Biochemist: The target is GarA, the glycogen accumulation regulator of Actinomycetota, and the design is a 93-residue minibinder.

Target sequence: MSICRSCGHLNQAGANYCSSCGDAMHHSDEVTGTLASVEPVYELGDDLIASLIEGAKNGSALTIVQGGPSAGTSFNLEKDRTSLGRHPASDIFLDDVTVSRRHAEIVREGDEYTISDVGSLNGTYVNHKRSDFEVLKSGDEVQIGKYKLLFLIVTKD

Starting binder: SDWTLESARPLIDKDGNVYVLSILRNEEGRPSIHLTLSPPEYKDGTLIVRYRNDVDGKTYRYLLTLPVEDLVETKSGYYKAKKEPKVVPLPPQ

The two are predicted to dock like this:
Amino acid sequence: MSICRSCGHLNQAGANYCSSCGDAMHHSDEVTGTLASVEPVYELGDDLIASLIEGAKNGSALTIVQGGPSAGTSFNLEKDRTSLGRHPASDIFLDDVTVSRRHAEIVREGDEYTISDVGSLNGTYVNHKRSDFEVLKSGDEVQIGKYKLLFLIVTKD
Amino acid sequence: SDWTLESARPLIDKDGNVYVLSILRNEEGRPSIHLTLSPPEYKDGTLIVRYRNDVDGKTYRYLLTLPVEDLVETKSGYYKAKKEPKVVPLPPQ
Repeated sequence: MSICRSCGHLNQAGANYCSSCGDAMHHSDEVTGTLASVEPVYELGDDLIASLIEGAKNGSALTIVQGGPSAGTSFNLEKDRTSLGRHPASDIFLDDVTVSRRHAEIVREGDEYTISDVGSLNGTYVNHKRSDFEVLKSGDEVQIGKYKLLFLIVTKD
Repeated sequence: SDWTLESARPLIDKDGNVYVLSILRNEEGRPSIHLTLSPPEYKDGTLIVRYRNDVDGKTYRYLLTLPVEDLVETKSGYYKAKKEPKVVPLPPQ
């Protein structure tokens, strides 16, 4: 017999999932009340965190945080329009089949950044929600295909 | 109030600059992530950082403290906390 760590229900020995709450018996973390949307940032390795800080120090507001060997790459958003896509002429070139050739565009007006999906196949996600148009705030996670990117600006105190 | 500090992590680069990576969360569960460059104070073996986060037109101020012995160097040359720092809110200015 095994006890579910999430709900305390007593399950049959060798059960892979709790019969009461459905939680995984062998691979699940304890169920918490916390929101998971920020936990990927916490799980970043030291090298990636260093890359985020170095990019932000140099005015590169967008950094790949997940998506294979390109993790840690930062991109400046100094242009009024910054294209994202799999097409080699994209300002932010994301070379993976899950990314459309012309996938998204970031428009800068003053201190405001807006991301728009420009007809992608797989969609553009901001903080785990599909968005055709979104004003970006510091700390926002943008997902384009397999790539997760963090929009982050340093505030001097 | 509307936003509660969920976590704060001090990061010291190789030049001694101190950044605080903070997550605030509102009552609806929406996060706000902040990276603040703040001047440190070192007193009696303790790192002391006063910093602020601005969100939704509100300013939140904090005092972060961490024993220097709990700073550890990473492979990237940054220093991080090996234990949770103590963080308390400060009154508004």

Where does it sit?

Structural biologist: Against a target helix running from about D46 to K57, and along the strand and tail that end at D157. All structures and binding effects here are computed, not measured.

Biochemist: Is the binder with L35T and S38N predicted to bind less well than the start?

Structural biologist: Yes, far less well, with no reliable pose. Binder L35 nestles against target I53, L152 and V154, while S38 only grazes the tail. A small, polar threonine probably fills that greasy patch poorly, though the changes are not tested separately. Both are dropped.

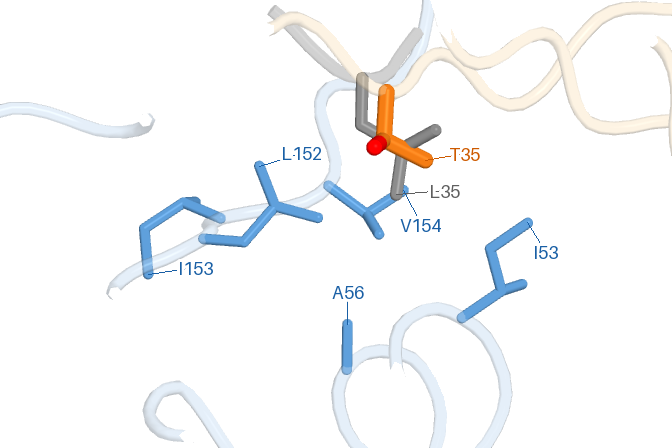
L35T near target I53, L152 and V154, with the old side chain gray, the new one orange and target residues blue. In every panel, a dashed line is a polar contact in that particular model; the discussion ignores those that don't recur across predictions.

Biochemist: Do Y51W and Y79L improve predicted binding?

Structural biologist: Yes, it goes up, and both stay. Binder position 51 only brushes target D157 either way, and 79 has no lasting contact. The pose shifts: binder R9 gains a hydrogen bond to target L44's backbone and a salt bridge to D46, and binder L21 meets target I49, though L11 leaves target I53. The benefit seems indirect.

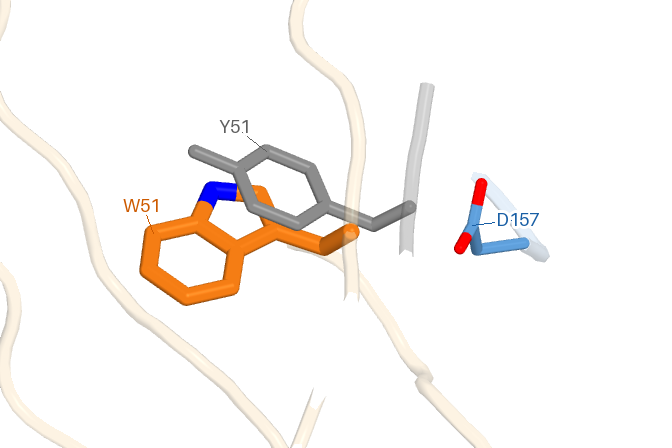
Y51W beside target D157.

Biochemist: Summarise the predicted effect of R9W, L35Q and K75L.

Structural biologist: Greatly reduced binding, and no dependable pose. The variant removes binder R9 and K75, which pair with target D46 and D47, and puts a polar amide at hydrophobic position 35. Any of these could be responsible.

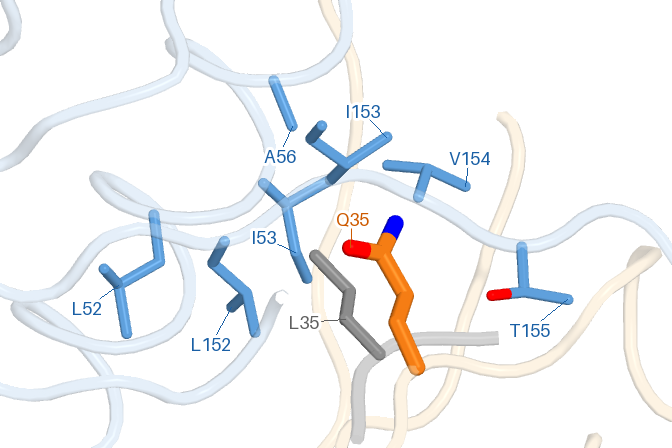
L35Q overlaid on the earlier pose, near target I53, L152 and V154.

Biochemist: Is the L11R, R50P variant expected to bind less well than the best design so far?

Structural biologist: No, better, so both carry forward. Binder L11 touched target I49; arginine lies across I49 and I53 and forms a salt bridge with D46, which binder R9 gives up. Its long stem and charged tip plausibly suit a greasy surface with an acidic rim. Position 50 still just skims target D157, but binder P39 now packs there and R52 gains a salt bridge to it, so either change may contribute.

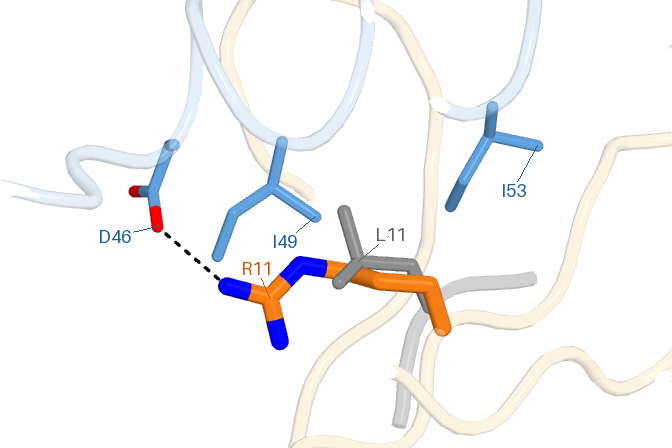
L11R with target D46, I49 and I53.

Biochemist: Do G29S and Y78D help in the model?

Structural biologist: No, it binds worse. Binder Y78 rests on target A50, I53 and E54 and hydrogen-bonds to E54. Aspartate keeps none of this, probably being too short and badly charged for an acidic helix. Position 29 loses only a glancing contact. New links elsewhere, including binder K75 to target D47, do not compensate.

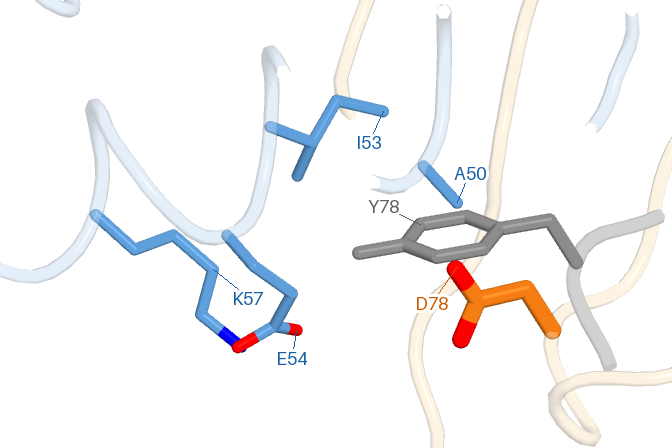
Y78D with target A50, I53, E54 and K57.

Biochemist: What is the computed consequence of P31W and P39H?

Structural biologist: Essentially unaltered binding, and neither is kept. Binder position 31 trades target V41 for V38, while histidine at 39 loosens the contact with target D157. Binder T36 now packs on D157, and R52 swaps its salt bridge there for a backbone hydrogen bond. The exchanges may roughly cancel.

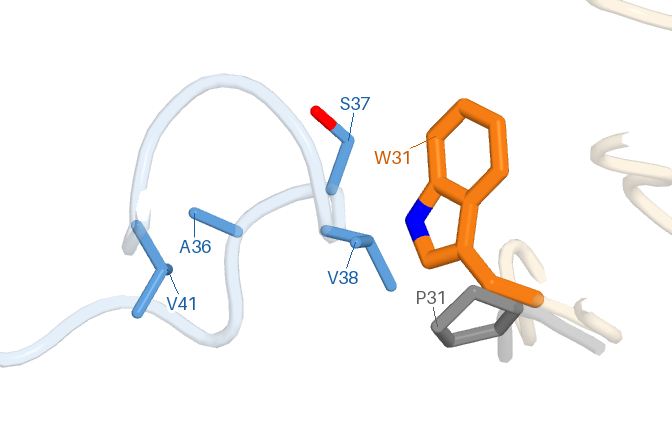
P31W near target V38 and V41.

Biochemist: With A8P, R30N and T36S, is predicted binding weaker?

Structural biologist: No, stronger, and this becomes the best design so far. Binder positions 8 and 30 make no persistent contact before or after, and 36 only skims the target's tail. The pose moves, bringing binder I23 onto target L44 and R52 onto T155, while Y19 leaves target V154 and R25 loses its bond to target E39. The changed residues' own contacts don't explain the gain.

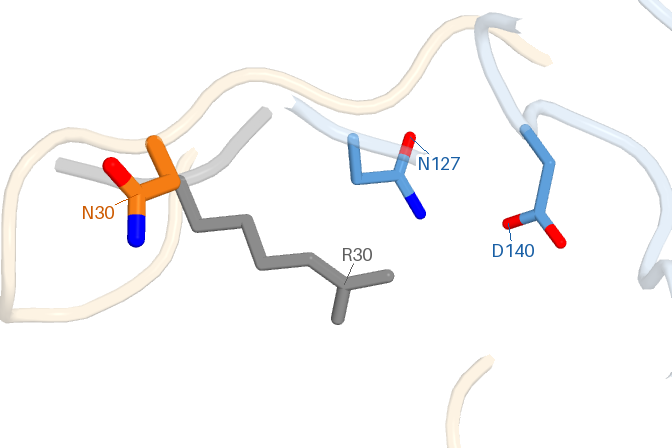
R30N with target N127 and D140.

Biochemist: Are R11F and H34E expected to strengthen binding?

Structural biologist: No, it becomes far worse, and the pose shifts. Phenylalanine at binder position 11 still covers target I49 and I53 but cannot pair with D46, suggesting that packing alone does less for this spot. However, E34 also adds a negative charge and loses histidine's light touch on target L152.

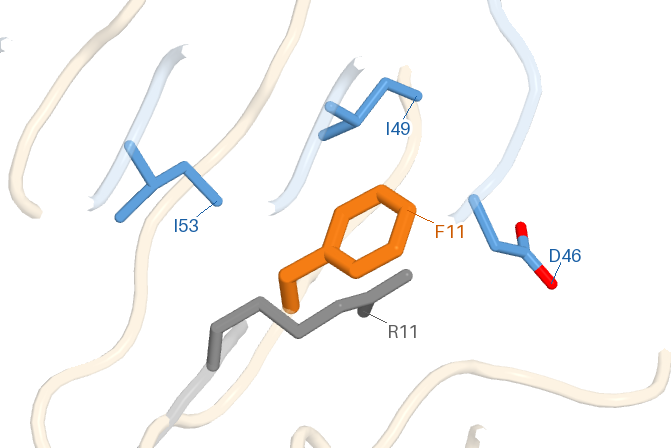
R11F with target D46, I49 and I53.

Biochemist: Sum up the prediction for L21Q and P50F.

Structural biologist: Sharply reduced binding, with no trustworthy pose. Binder L21 lies against target I49, where polar glutamine is probably a poor substitute. Binder P50 hardly reaches target D157, but a bulky ring there might disturb its own strand.

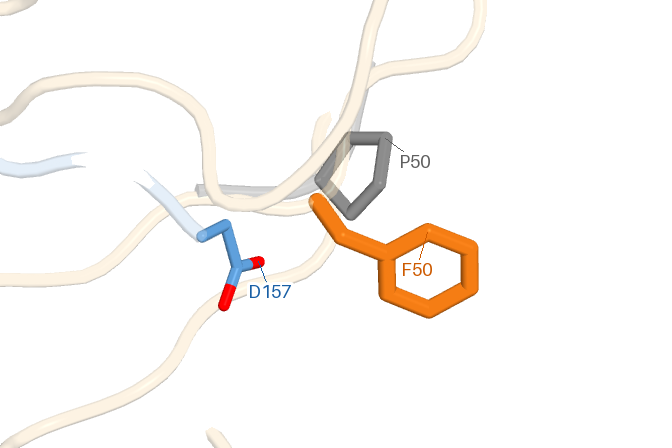
P50F overlaid on the earlier pose, beside target D157.

Biochemist: Does the D13V, H34Q variant bind less well in the model?

Structural biologist: Yes, much less well; its placement is uncertain. Binder D13 forms a salt bridge with target K57, which valine cannot make. H34 only brushes target S138 and L152, so the lost charge is the likelier cause.

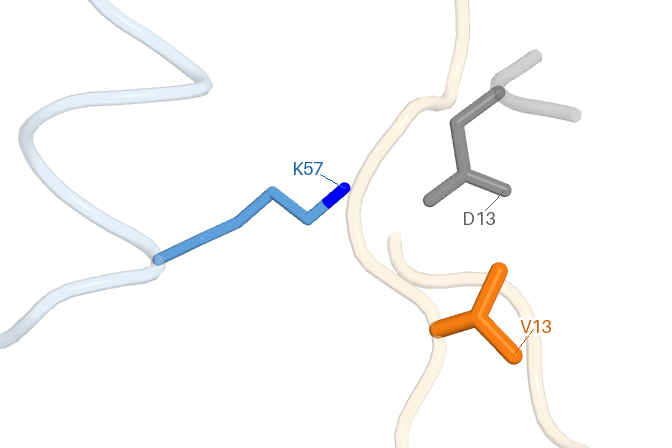
D13V overlaid on the earlier pose, beside target K57.

Biochemist: Do T74S and Y78F raise predicted affinity?

Structural biologist: No, it falls. Without the hydroxyl, binder F78 keeps target A50 and I53 but loses both the hydrogen bond and the packing with E54. Serine at 74, a methyl short of threonine, barely reaches target D46, and the pose shifts. Both small groups may matter.

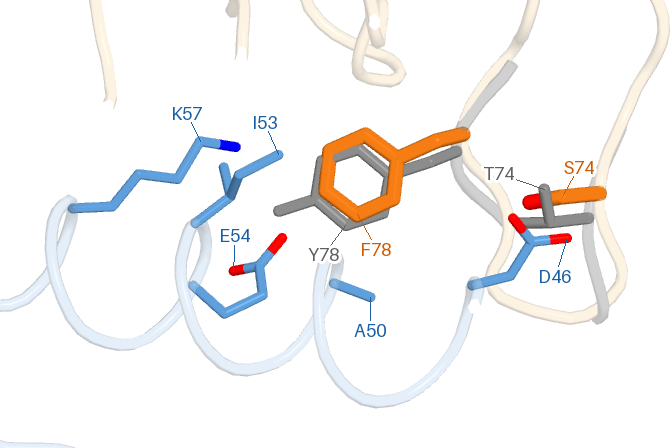
Y78F and T74S with target D46, A50, I53 and E54.

Biochemist: And the expected effect of L35Q, S76P and K80L?

Structural biologist: Much reduced binding, without a credible pose. Glutamine again brings polarity to the hydrophobic patch, and leucine cannot replace binder K80's salt bridge to target D46. Binder S76 only grazes the helix, though proline could reshape its loop.

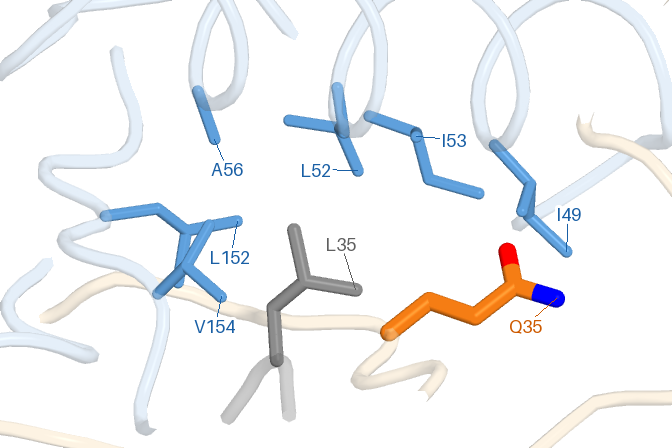
L35Q overlaid on the earlier pose, near target I53, L152 and V154.

Biochemist: Are L35K and R52L predicted to weaken binding?

Structural biologist: Yes, greatly, and no firm pose emerges. Lysine would put a charge among target I53, L152 and V154. Binder R52 holds the target's tail, lying on T155, hydrogen-bonding to K156's backbone and pairing with D157; leucine's side chain can form neither polar link.

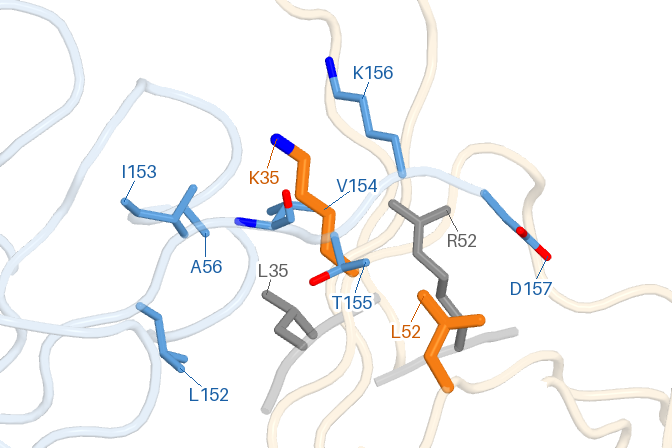
L35K and R52L overlaid on the earlier pose, near target L152 to D157.

Biochemist: Do L35Y and L37Y make for better computed binding?

Structural biologist: No, far worse. Binder Y35 keeps leucine's partners and adds target A56, but loses its backbone hydrogen bond to T155. Y37 loses the backbone bonds to target T155 and D157 and the packing on K156, and binder R52 slips off T155. The bulkier pair seems to prise the paired strands apart.

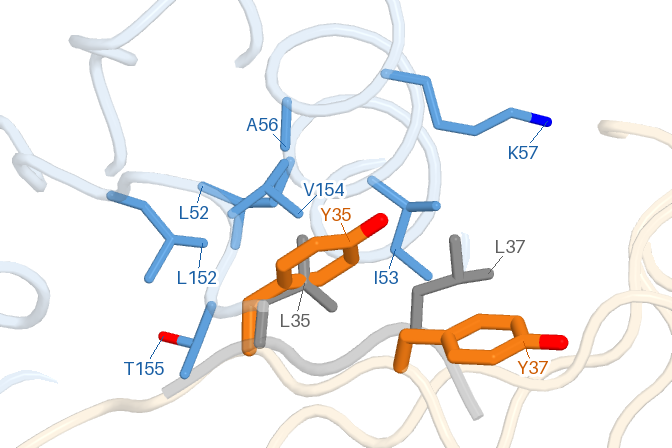
L35Y and L37Y with target I53, A56, L152, V154 and T155.

Biochemist: Summarise what D13Q and P50N are predicted to do.

Structural biologist: Strongly reduced binding, with no convincing pose. Glutamine is polar but lacks binder D13's charge for target K57, which fits the valine result. Yet the binder also loses P50, which scarcely touches the target but may shape the backbone.

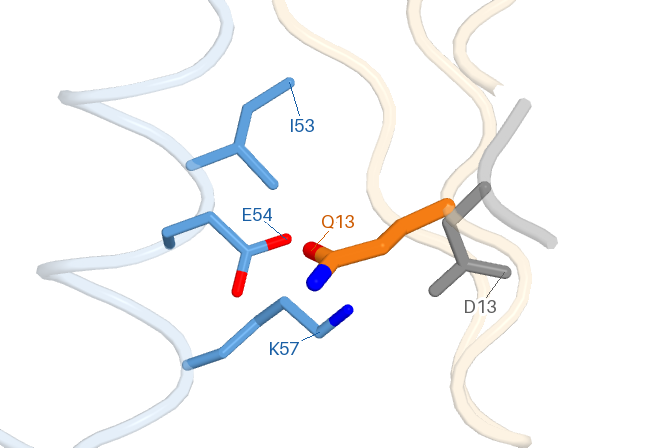
D13Q overlaid on the earlier pose, near target I53, E54 and K57.

Biochemist: Is modelled binding poorer with R11L, L35A and K80L?

Structural biologist: Yes, far poorer. Binder positions 11 and 80 both lose their salt bridges to target D46, and 11 and 35 both lose target I53. Alanine keeps the backbone bond to target T155, and in the shifted pose binder R9 picks up D46, but that apparently cannot make up for the lost packing and charges.

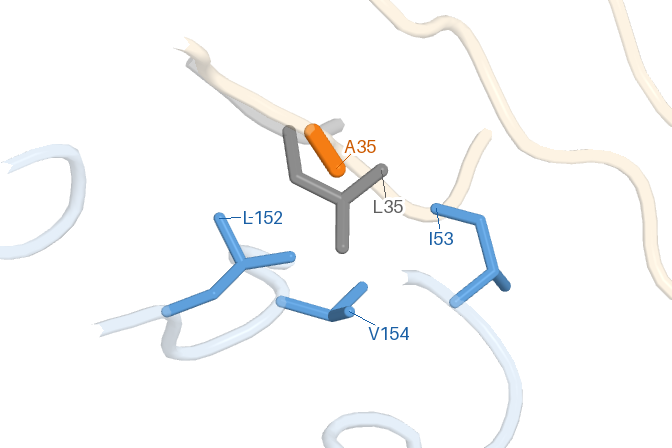
L35A near target I53, L152 and V154, with the old binder overlaid on the new pose.

Biochemist: Do L35V, L37Y and Y78W improve the prediction?

Structural biologist: No, binding is far worse. Binder V35 no longer reaches target L152. W78 gains target K57 but loses A50 and the hydrogen bond to E54, and binder P39 leaves target D157. Y37 keeps its backbone bonds here, so tyrosine at that position need not break the strand pairing.

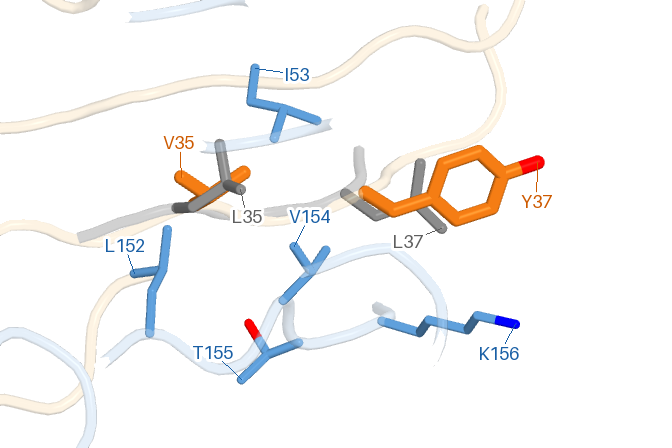
L35V and L37Y near target I53, L152, V154, T155 and K156, with the old binder overlaid on the new pose.

Biochemist: Which design comes out best overall?

Structural biologist: The one carrying A8P, L11R, R30N, T36S, R50P, Y51W and Y79L. It is predicted to bind far better than the start, with a confidently modelled interface.

Final binder: SDWTLESPRPRIDKDGNVYVLSILRNEEGNPSIHLSLSPPEYKDGTLIVPWRNDVDGKTYRYLLTLPVEDLVETKSGYLKAKKEPKVVPLPPQ

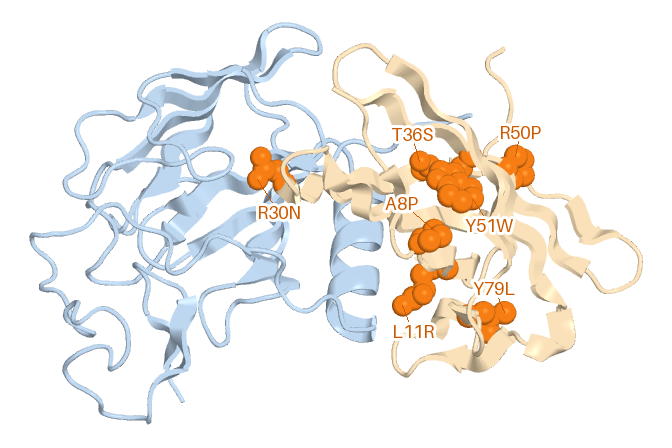
The final complex, target pale blue and binder pale orange, with side chains that differ from the start as orange spheres.

Biochemist: So what does this target want from a binder?

Structural biologist: The predictions favor a hydrophobic centre with matched charges around it. Binder L35 sits on target I53, L152 and V154 and, with L37, pairs backbone to backbone with the target's tail. Every variant replacing L35 fares far worse, whether with something smaller, larger or polar, though each carries other changes too. Binder L21 covers target I49, while I23 and I33 meet target L44.

Around that centre, the models favor binder R11 and K80 for target D46, D13 for target K57, and R52 for target D157. At binder position 78, tyrosine offers both a ring for the helix and a hydroxyl for target E54. Avoid polar groups in the centre, neutralising those charges, or crowding the paired strands. Positions with little direct contact are worth exploring, since changes there accompany every predicted gain.